# Side-chain choices in a minibinder against a DUF596 domain-containing protein

The target is a DUF596 domain-containing protein.

Target sequence: MVTDAEYKMVVEHAKTQALDGLWAYIAPEMLPSKRVISEDFSFKERKRLFFWFLEKLLTEGKLRLAKHGKFLEGTINEQLQSFYSVFPKTEEELIEQFWFFDEACPGGAVWVLEDGSLEWT

Starting binder sequence: PTKSELIEILAEIAKLAKERIPKRYGDVEKVKVYVIVYKENGEWTAQVSIIMHMKDGSIITVTLIYREAFEWLKKL

Co-folded model of the target and the binder:
């Protein structure tokens, strides 16, 4: 999906940020392996990479999803499916990442820090 | 600011960047804006990454704290 160096860079920068930050750091302009502005790294492929990171962070326990101050219920797969079903189909529908703050977005990031404390976004 | 207030400010910043940068700088073909929202010392803040696709095919990226981005874009 990305190089090991790119993976570490994305996670380190996205940590403690809202989910729009994760989307920002996987832009082709931010990833040397994807930097070429071409059809090879489309919106569809960026969306696939976003969900790959999301699943990995949830599975590793570094991230939880919450809405209105309440953690999302269900398994990780159920939560991911909830996100898949409503995620915008085009970059225009993300509205410069403001969709991540819209009521249509099913959940926001809660980061689980190394000391076990939570950073609510 | 509150999170809501910050999001409103960021929306204006994105609008200004897309409108004013190509008007001011004729060698810019396209502007993308990414916002990165977080808390610092318990207070909501953001960085704004403004990505300029130049007519010669090069890419220039400027990343600023949102207040600095707003001040710059308002002067354009």
């Amino acid at each position: 999906m990305v190089t090991d160096a790119e993976y570490k860079m994305v996670v380190e920068h996205a940590k403690t940020q809202a989910l729009d930050g994760l989307w920002a750091y996987i832009a082709p302009e931010m990833l040397p392996s994807k930097r070429v502005i071409s059809e090879d790294f489309s919106f569809k492929e960026r969306k696939r990479l976003f969900f790959w990171f999301l699943e990995k962070l949830l599975t590793e326990g570094k991230l939880r999803l919450a809405k209105h101050g309440k953690f999302l219920e269900g398994t990780i797969n159920e939560q991911l499916q909830s996100f898949y079903s409503v995620f915008p189909k085009t970059e225009e529908e993300l509205i410069e990442q403001f969709w991540f703050f819209d009521e249509a977005c099913p959940g926001g990031a809660v980061w689980v820090l190394e000391d076990g404390s939570l950073e609510w976004t | 600011p509150t999170k809501s207030e910050l999001i409103e400010i960021l929306a204006e910043i994105a609008k200004l960047a897309k409108e004013r940068i190509p008007k001011r700088y004729g060698d810019v073909e396209k502007v993308k804006v990414y916002v990165i929202v977080y808390k610092e010392n318990g207070e909501w803040t953001a960085q704004v990454s403004i990505i300029m696709h130049m007519k010669d095919g090069s890419i220039i990226t400027v990343t600023l704290i949102y207040r600095e981005a707003f001040e710059w874009l308002k002067k354009l």

Every structure and every effect on binding described here comes from computation, with designs compared by an interface score and nothing measured by experiment.

## 1. Y34I

The swap Y34I, in the binder's first strand, is predicted to be harmful. Tyr34 rests against the target's Ala24, Ala27, Arg46 and Gln97 and hydrogen-bonds to Arg46. Isoleucine is shorter and has no hydroxyl, so it probably cannot span the same surface, although this candidate has no reliable bound structure to show it. The starting design remains the current lead.

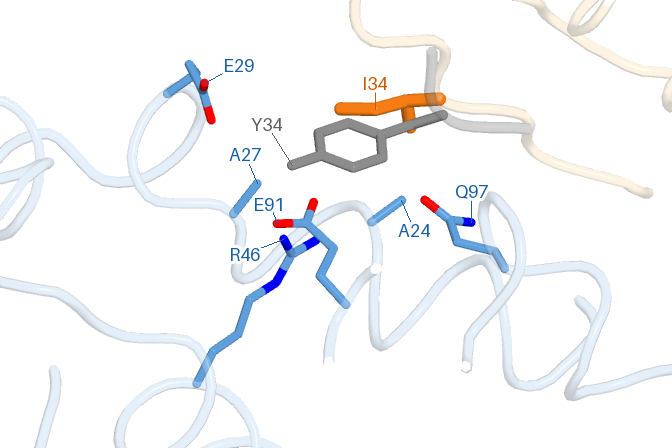
Y34I is shown with the old side chain in gray, the new one in orange, and target residues Ala24, Ala27, Glu29, Arg46, Glu91 and Gln97 in blue. In every panel, a dashed line is a polar contact in that particular model; the discussion ignores those that don't recur across predictions.

## 2. V35A + I59L

With V35A + I59L, predicted affinity falls. Binder Val35, in the first strand, touches target Phe98 and makes a backbone hydrogen bond to Gln97, while binder Ile59, in the third strand, lies against target Glu29. Alanine offers less nonpolar surface and leucine branches differently, but the new complex is uncertain and neither swap can be blamed individually.

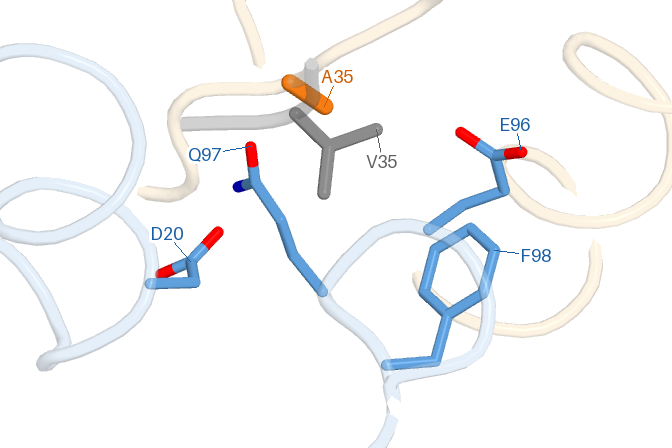
V35A is shown with target Asp20, Glu96, Gln97 and Phe98.

## 3. Y34D

Y34D is inferior to the current lead by the score, and its placement on the target is unresolved. Aspartate could in principle pair with target Arg46, but it is short and costly to bury. It is probably a poor substitute for a ring that covers the target's Ala24 and Ala27.

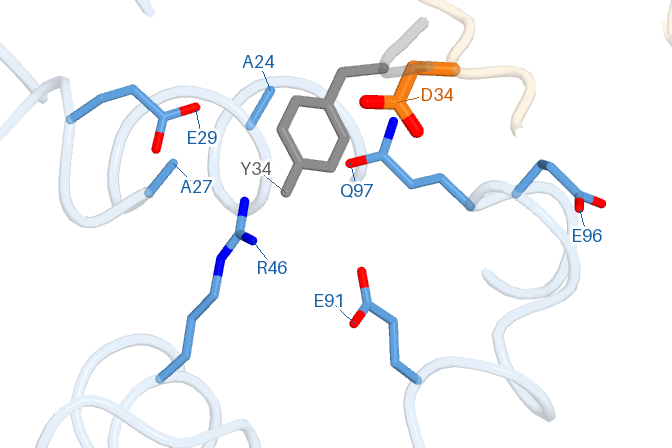
Y34D appears among target Ala24, Ala27, Glu29, Arg46, Glu91, Glu96 and Gln97.

## 4. V37D

V37D is expected to hurt. Binder Val37, in the first strand, hydrogen-bonds through its backbone to target Ala18 and Asp20, and its side chain meets target Phe101. No dependable structure emerges for the candidate. A plausible explanation is that aspartate puts a negative charge beside both an aromatic ring and another carboxylate.

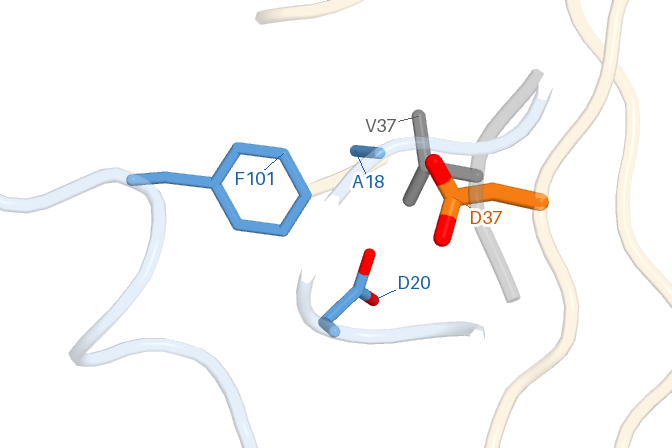
V37D is shown beside target Ala18, Asp20 and Phe101.

## 5. V35T + S49F

V35T + S49F is expected to enhance affinity. Binder Thr35 keeps valine's contacts with target Gln97 and Phe98 and adds a hydrogen bond to Asp20. In the binder's second strand, Ser49 only grazes target Met30, whereas Phe49 settles against both Tyr25 and Met30.

Nearby, binder Ile36 gains contact with target Gly21, and binder Val37 exchanges its backbone hydrogen bond to target Asp20 for packing against it. The new hydroxyl, the new ring or both could account for the gain. Both swaps are carried forward in the current lead.

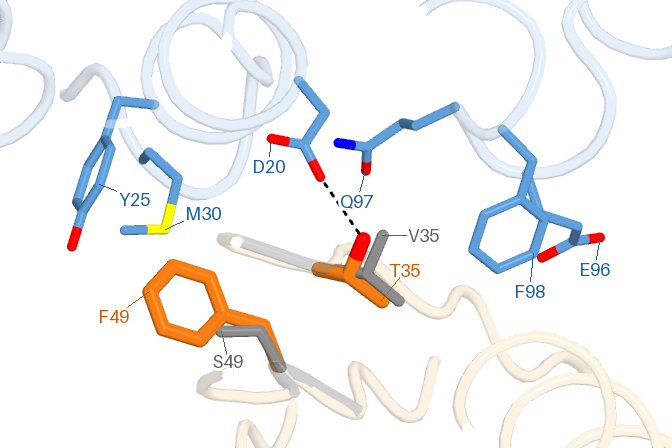
V35T + S49F is shown with target Asp20, Tyr25, Met30, Glu96, Gln97 and Phe98.

## 6. I7F

Predicted affinity falls sharply with I7F. Ile7, in the binder's first helix, fits against target Phe98 and Phe101. Another phenyl ring might seem a natural partner for them, yet the candidate cannot be placed with confidence, so its contacts offer no explanation. Matching hydrophobic character is apparently not enough here.

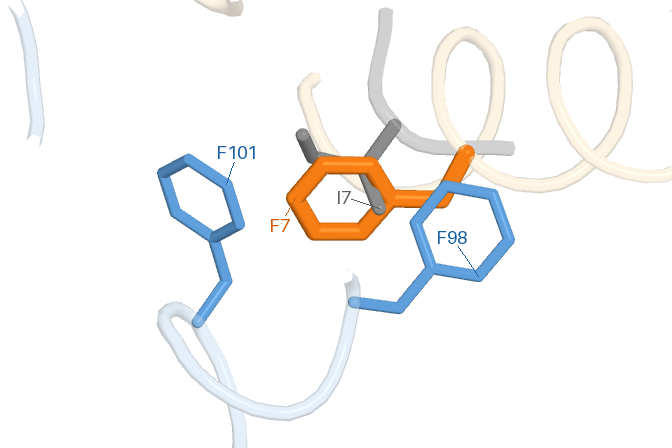
I7F is shown next to target Phe98 and Phe101.

## 7. T61V

T61V is predicted to be harmless but brings no gain. Thr61, in the binder's third strand, has no consistent partner, while valine reaches target Met30. Binder Ile36 picks up target Ala24 and binder Val37 regains its backbone bond to target Asp20, but binder Thr35 loses target Phe98. These shifts may offset one another, and the swap is not kept.

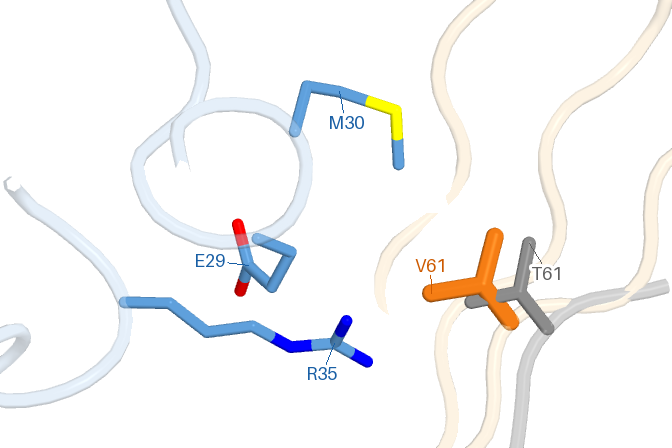
T61V appears with target Glu29, Met30 and Arg35.

## 8. K3N + I36L

The pair K3N + I36L is expected to reduce affinity. In the current lead, Lys3 of the first helix lies against target Phe101 and hydrogen-bonds to the backbone of target Thr121. Binder Ile36, in the first strand, touches target Gln17, Gly21 and Tyr25. With two swaps and no trustworthy structure, this candidate cannot separate the shortening of one side chain from the reshaping of the other.

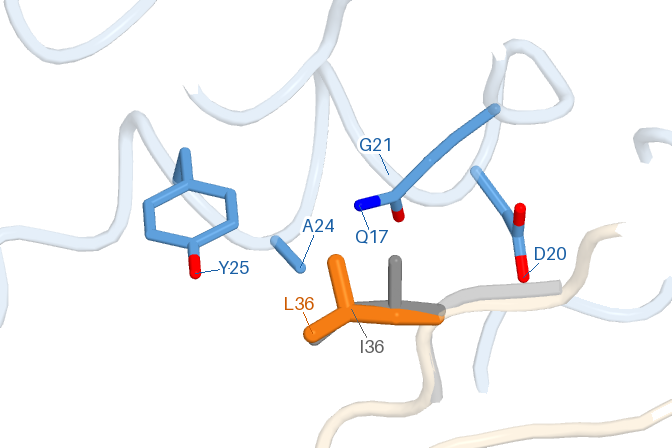
I36L is shown with target Gln17, Asp20, Gly21, Ala24 and Tyr25.

## 9. K3N

K3N alone is also inferior by the score, and its binding geometry is uncertain. Asparagine probably lacks the length to run along target Phe101 and reach Thr121. This swap could suffice to explain the previous loss, which leaves the effect of I36L unknown.

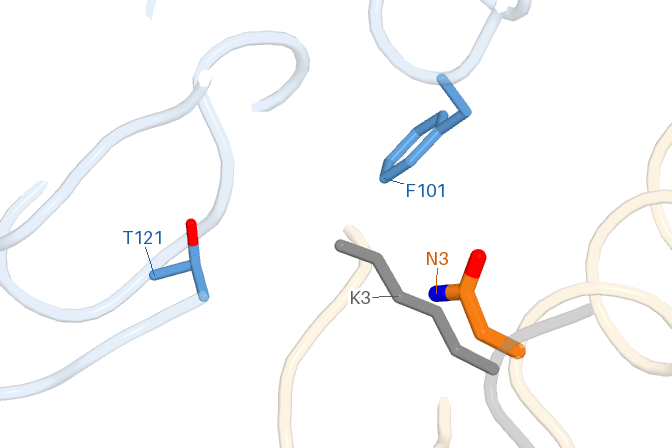
K3N is shown beside target Phe101 and Thr121.

## 10. Y34K

Y34K is predicted to be very harmful, and it yields no convincing complex. Lysine gives up the flat ring that covers target Ala24 and Ala27, and it could bring positive charge near target Arg46. Since nonpolar, acidic and basic replacements all fare poorly, the loss of tyrosine's own shape and hydrogen bonding is the likeliest common cause.

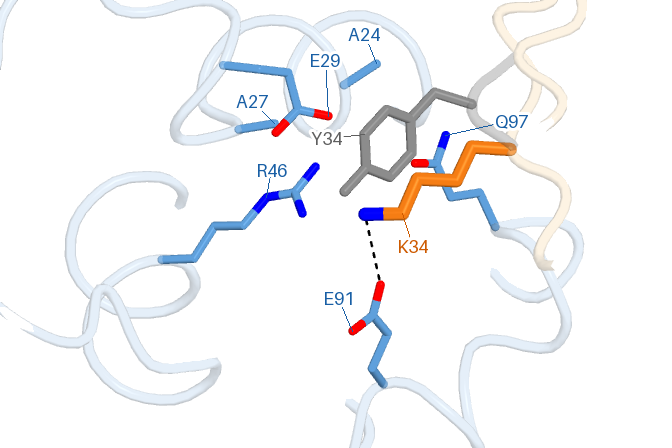
Y34K appears among target Ala24, Ala27, Glu29, Arg46, Glu91 and Gln97.

## 11. I59N

Predicted affinity is essentially unchanged by I59N. Asparagine only brushes target Glu29, where isoleucine makes firmer contact. Elsewhere, binder Val37 recovers its backbone bond to target Asp20 and binder Ile7 loses target Phe98. Nonpolar packing at position 59 seems to contribute little, and the current lead stands.

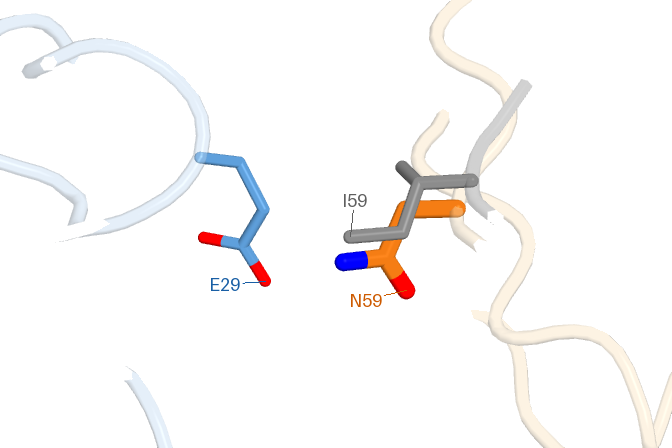
I59N is shown next to target Glu29.

## 12. K32E

K32E is expected to reduce affinity greatly. Lys32, in the binder's first strand, forms a salt bridge with target Glu29. The candidate's bound arrangement is unreliable, but reversing the charge would presumably turn that attraction into repulsion between two carboxylates.

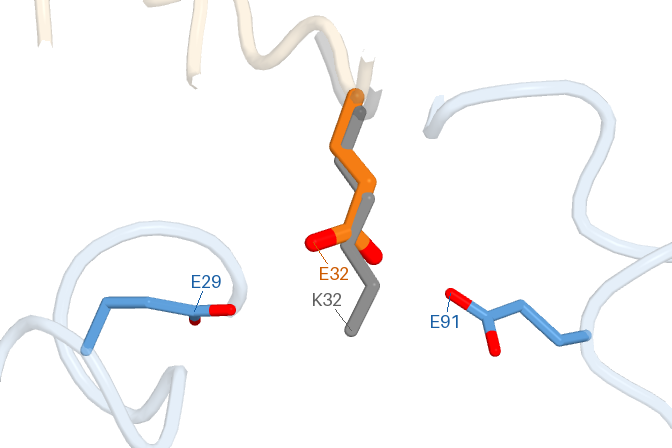
K32E is shown with target Glu29 and Glu91.

## 13. F49W

Predicted affinity rises with F49W. Tryptophan keeps phenylalanine's contacts with target Tyr25 and Met30 and extends to Ala24, so its larger ring probably covers this helical surface more fully. Binder Lys32 and Ile36 gain packing against target Glu29 and Ala24, respectively, and binder Val37 regains its backbone bond to target Asp20. Binder Ile7 loses touch with target Phe98. This candidate becomes the current lead.

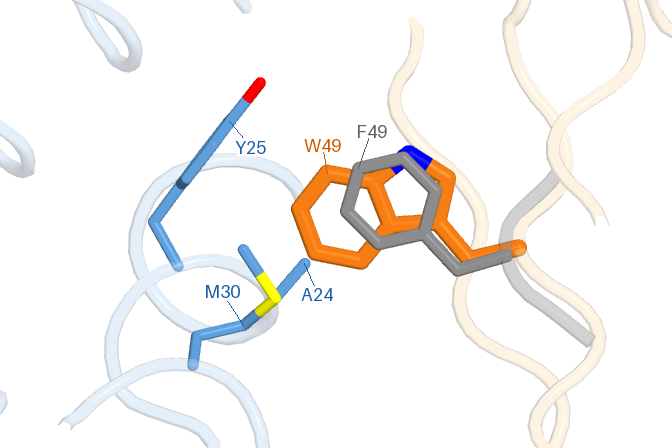
F49W is shown beside target Ala24, Tyr25 and Met30.

## 14. K39R

K39R is about level with the current lead by the score. Lys39, in the binder's first strand, forms a salt bridge with target Glu119 and a hydrogen bond to the backbone of target Trp120. Arginine reproduces both, suggesting that either long, positive side chain serves. Lysine is retained.

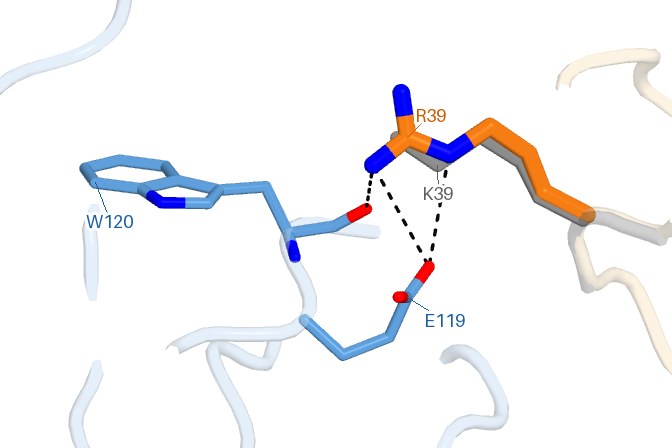
K39R appears with target Glu119 and Trp120.

## 15. L10F

L10F is expected to hurt badly. Leu10, in the binder's first helix, sits against target Phe98, which the new phenylalanine hardly contacts. Binder Ile7 regains that ring, but binder Thr35 loses it, and binder Ile36 loses target Gly21 and Ala24. The bulkier side chain may disturb how the helix and first strand sit together on the target.

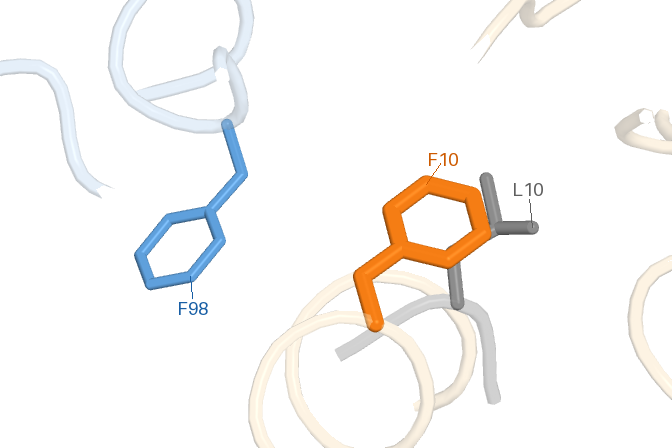
L10F is shown next to target Phe98.

## 16. I7Y

I7Y is predicted to be roughly neutral. Where Ile7 of the current lead touches only target Phe101, tyrosine meets Phe98 as well and hydrogen-bonds to Asp20. That bond might compensate for the cost of fitting a ring here, which would explain the contrast with I7F.

Other contacts shift too. Binder Tyr34 gains packing and a hydrogen bond with target Glu91 but loses packing with Arg46 and Gln97. Binder Lys32 loses packing with target Glu29 and comes near the like charge of target Arg46. The current lead keeps isoleucine.

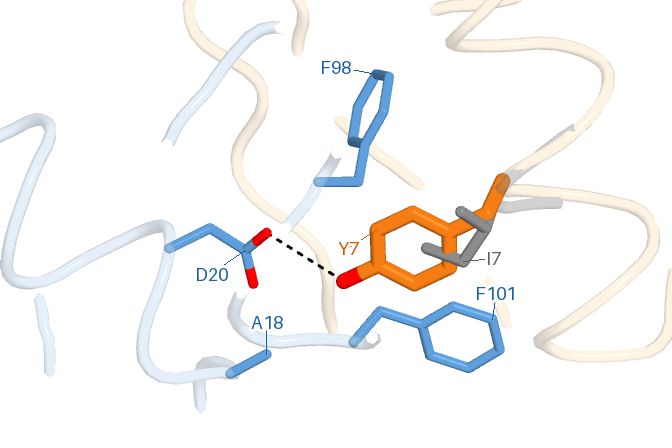
I7Y is shown with target Ala18, Asp20, Phe98 and Phe101.

## 17. I36G

I36G is far superior by the score. Binder Ile36 contacts target Gln17, Gly21, Ala24 and Tyr25, whereas glycine only skims Gln17, Asp20 and Gly21. The gains appear at other positions: binder Tyr34 reaches target Trp23 and hydrogen-bonds to Glu91, and binder Ile7 recovers target Phe98. Binder Tyr34 and Thr35 give up their packing and backbone bond, respectively, with target Gln97, and binder Lys32 loses packing with target Glu29.

A reasonable inference is that isoleucine acts as a spacer, and removing it lets the strand settle closer to the target helix. A side chain can thus touch plenty of the target and still be in the way. The swap is carried into the current lead.

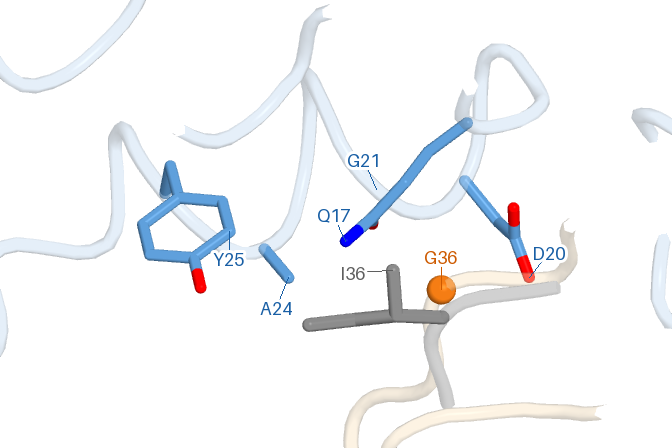
I36G appears among target Gln17, Asp20, Gly21, Ala24 and Tyr25.

## 18. Y34I

Made on the current lead, Y34I causes predicted affinity to fall steeply. Binder Tyr34 now contacts target Trp23, Ala24, Ala27, Arg46, Glu91 and Ile95, with hydrogen bonds to Arg46 and Glu91. Isoleucine retains only Ala24.

The backbone bond between binder Thr35 and target Gly21 also goes, as do the contacts of binder Ile7 with target Phe98 and binder Trp49 with target Ala24. New packing of binder Lys32 against target Glu29 and a bond from binder Lys39 to the target's Trp120 backbone do not compensate. The swap costs more than in the starting design, probably because tyrosine now does more.

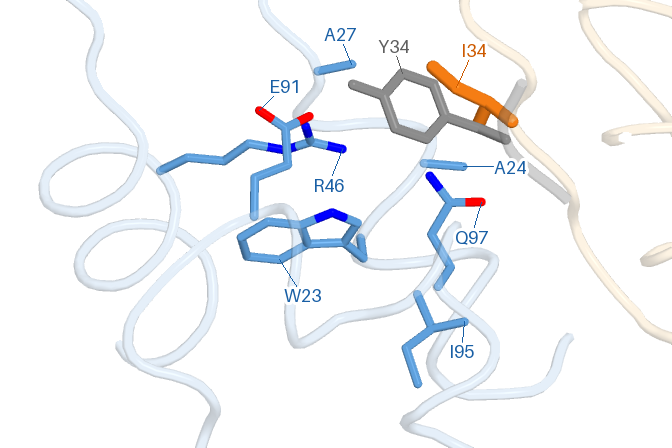
Y34I is shown with target Trp23, Ala24, Ala27, Arg46, Glu91, Ile95 and Gln97.

## What the predictions favor

The best design overall is candidate 17, which carries V35T + I36G + S49W and is far superior to the start by the score. Its interface is modelled with confidence.

Final binder sequence: PTKSELIEILAEIAKLAKERIPKRYGDVEKVKVYTGVYKENGEWTAQVWIIMHMKDGSIITVTLIYREAFEWLKKL

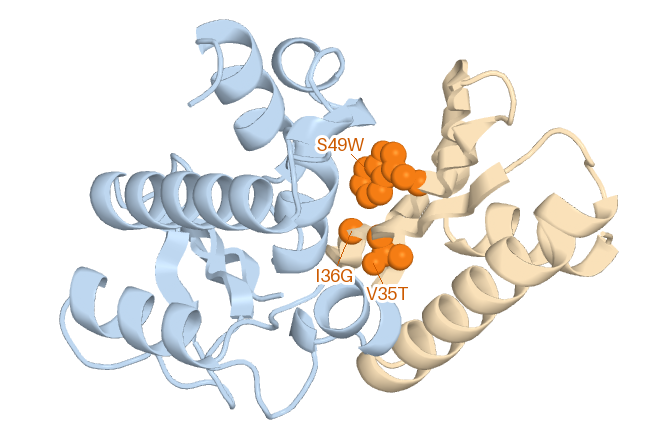
The whole final complex shows the target in pale blue, the binder in pale orange, and the side chains that differ from the start as orange spheres.

The predictions favor a first strand lying close to the target, with binder Thr35 and Val37 making backbone hydrogen bonds to target Gly21, Ala18 and Asp20. Along that strand they prefer tyrosine at 34, for its ring and hydroxyl, glycine at 36, valine over aspartate at 37, and a positive charge at 32 facing target Glu29. Threonine at 35 suits target Asp20, though its benefit is never isolated. On the second strand, tryptophan at 49 is the preferred cover for target Ala24, Tyr25 and Met30.

In the binder's helix, the long Lys3 and the aliphatic Ile7 and Leu10 engage the patch formed by target Phe98 and Phe101, and tyrosine is tolerated at 7. Binder positions 39, 59 and 61 are indifferent to the swaps tried. The predictions argue against replacing the binder's Tyr34, placing acids at 32 or 37, shortening Lys3 to asparagine, restoring isoleucine's bulk at 36, or putting phenylalanine at 7 or 10.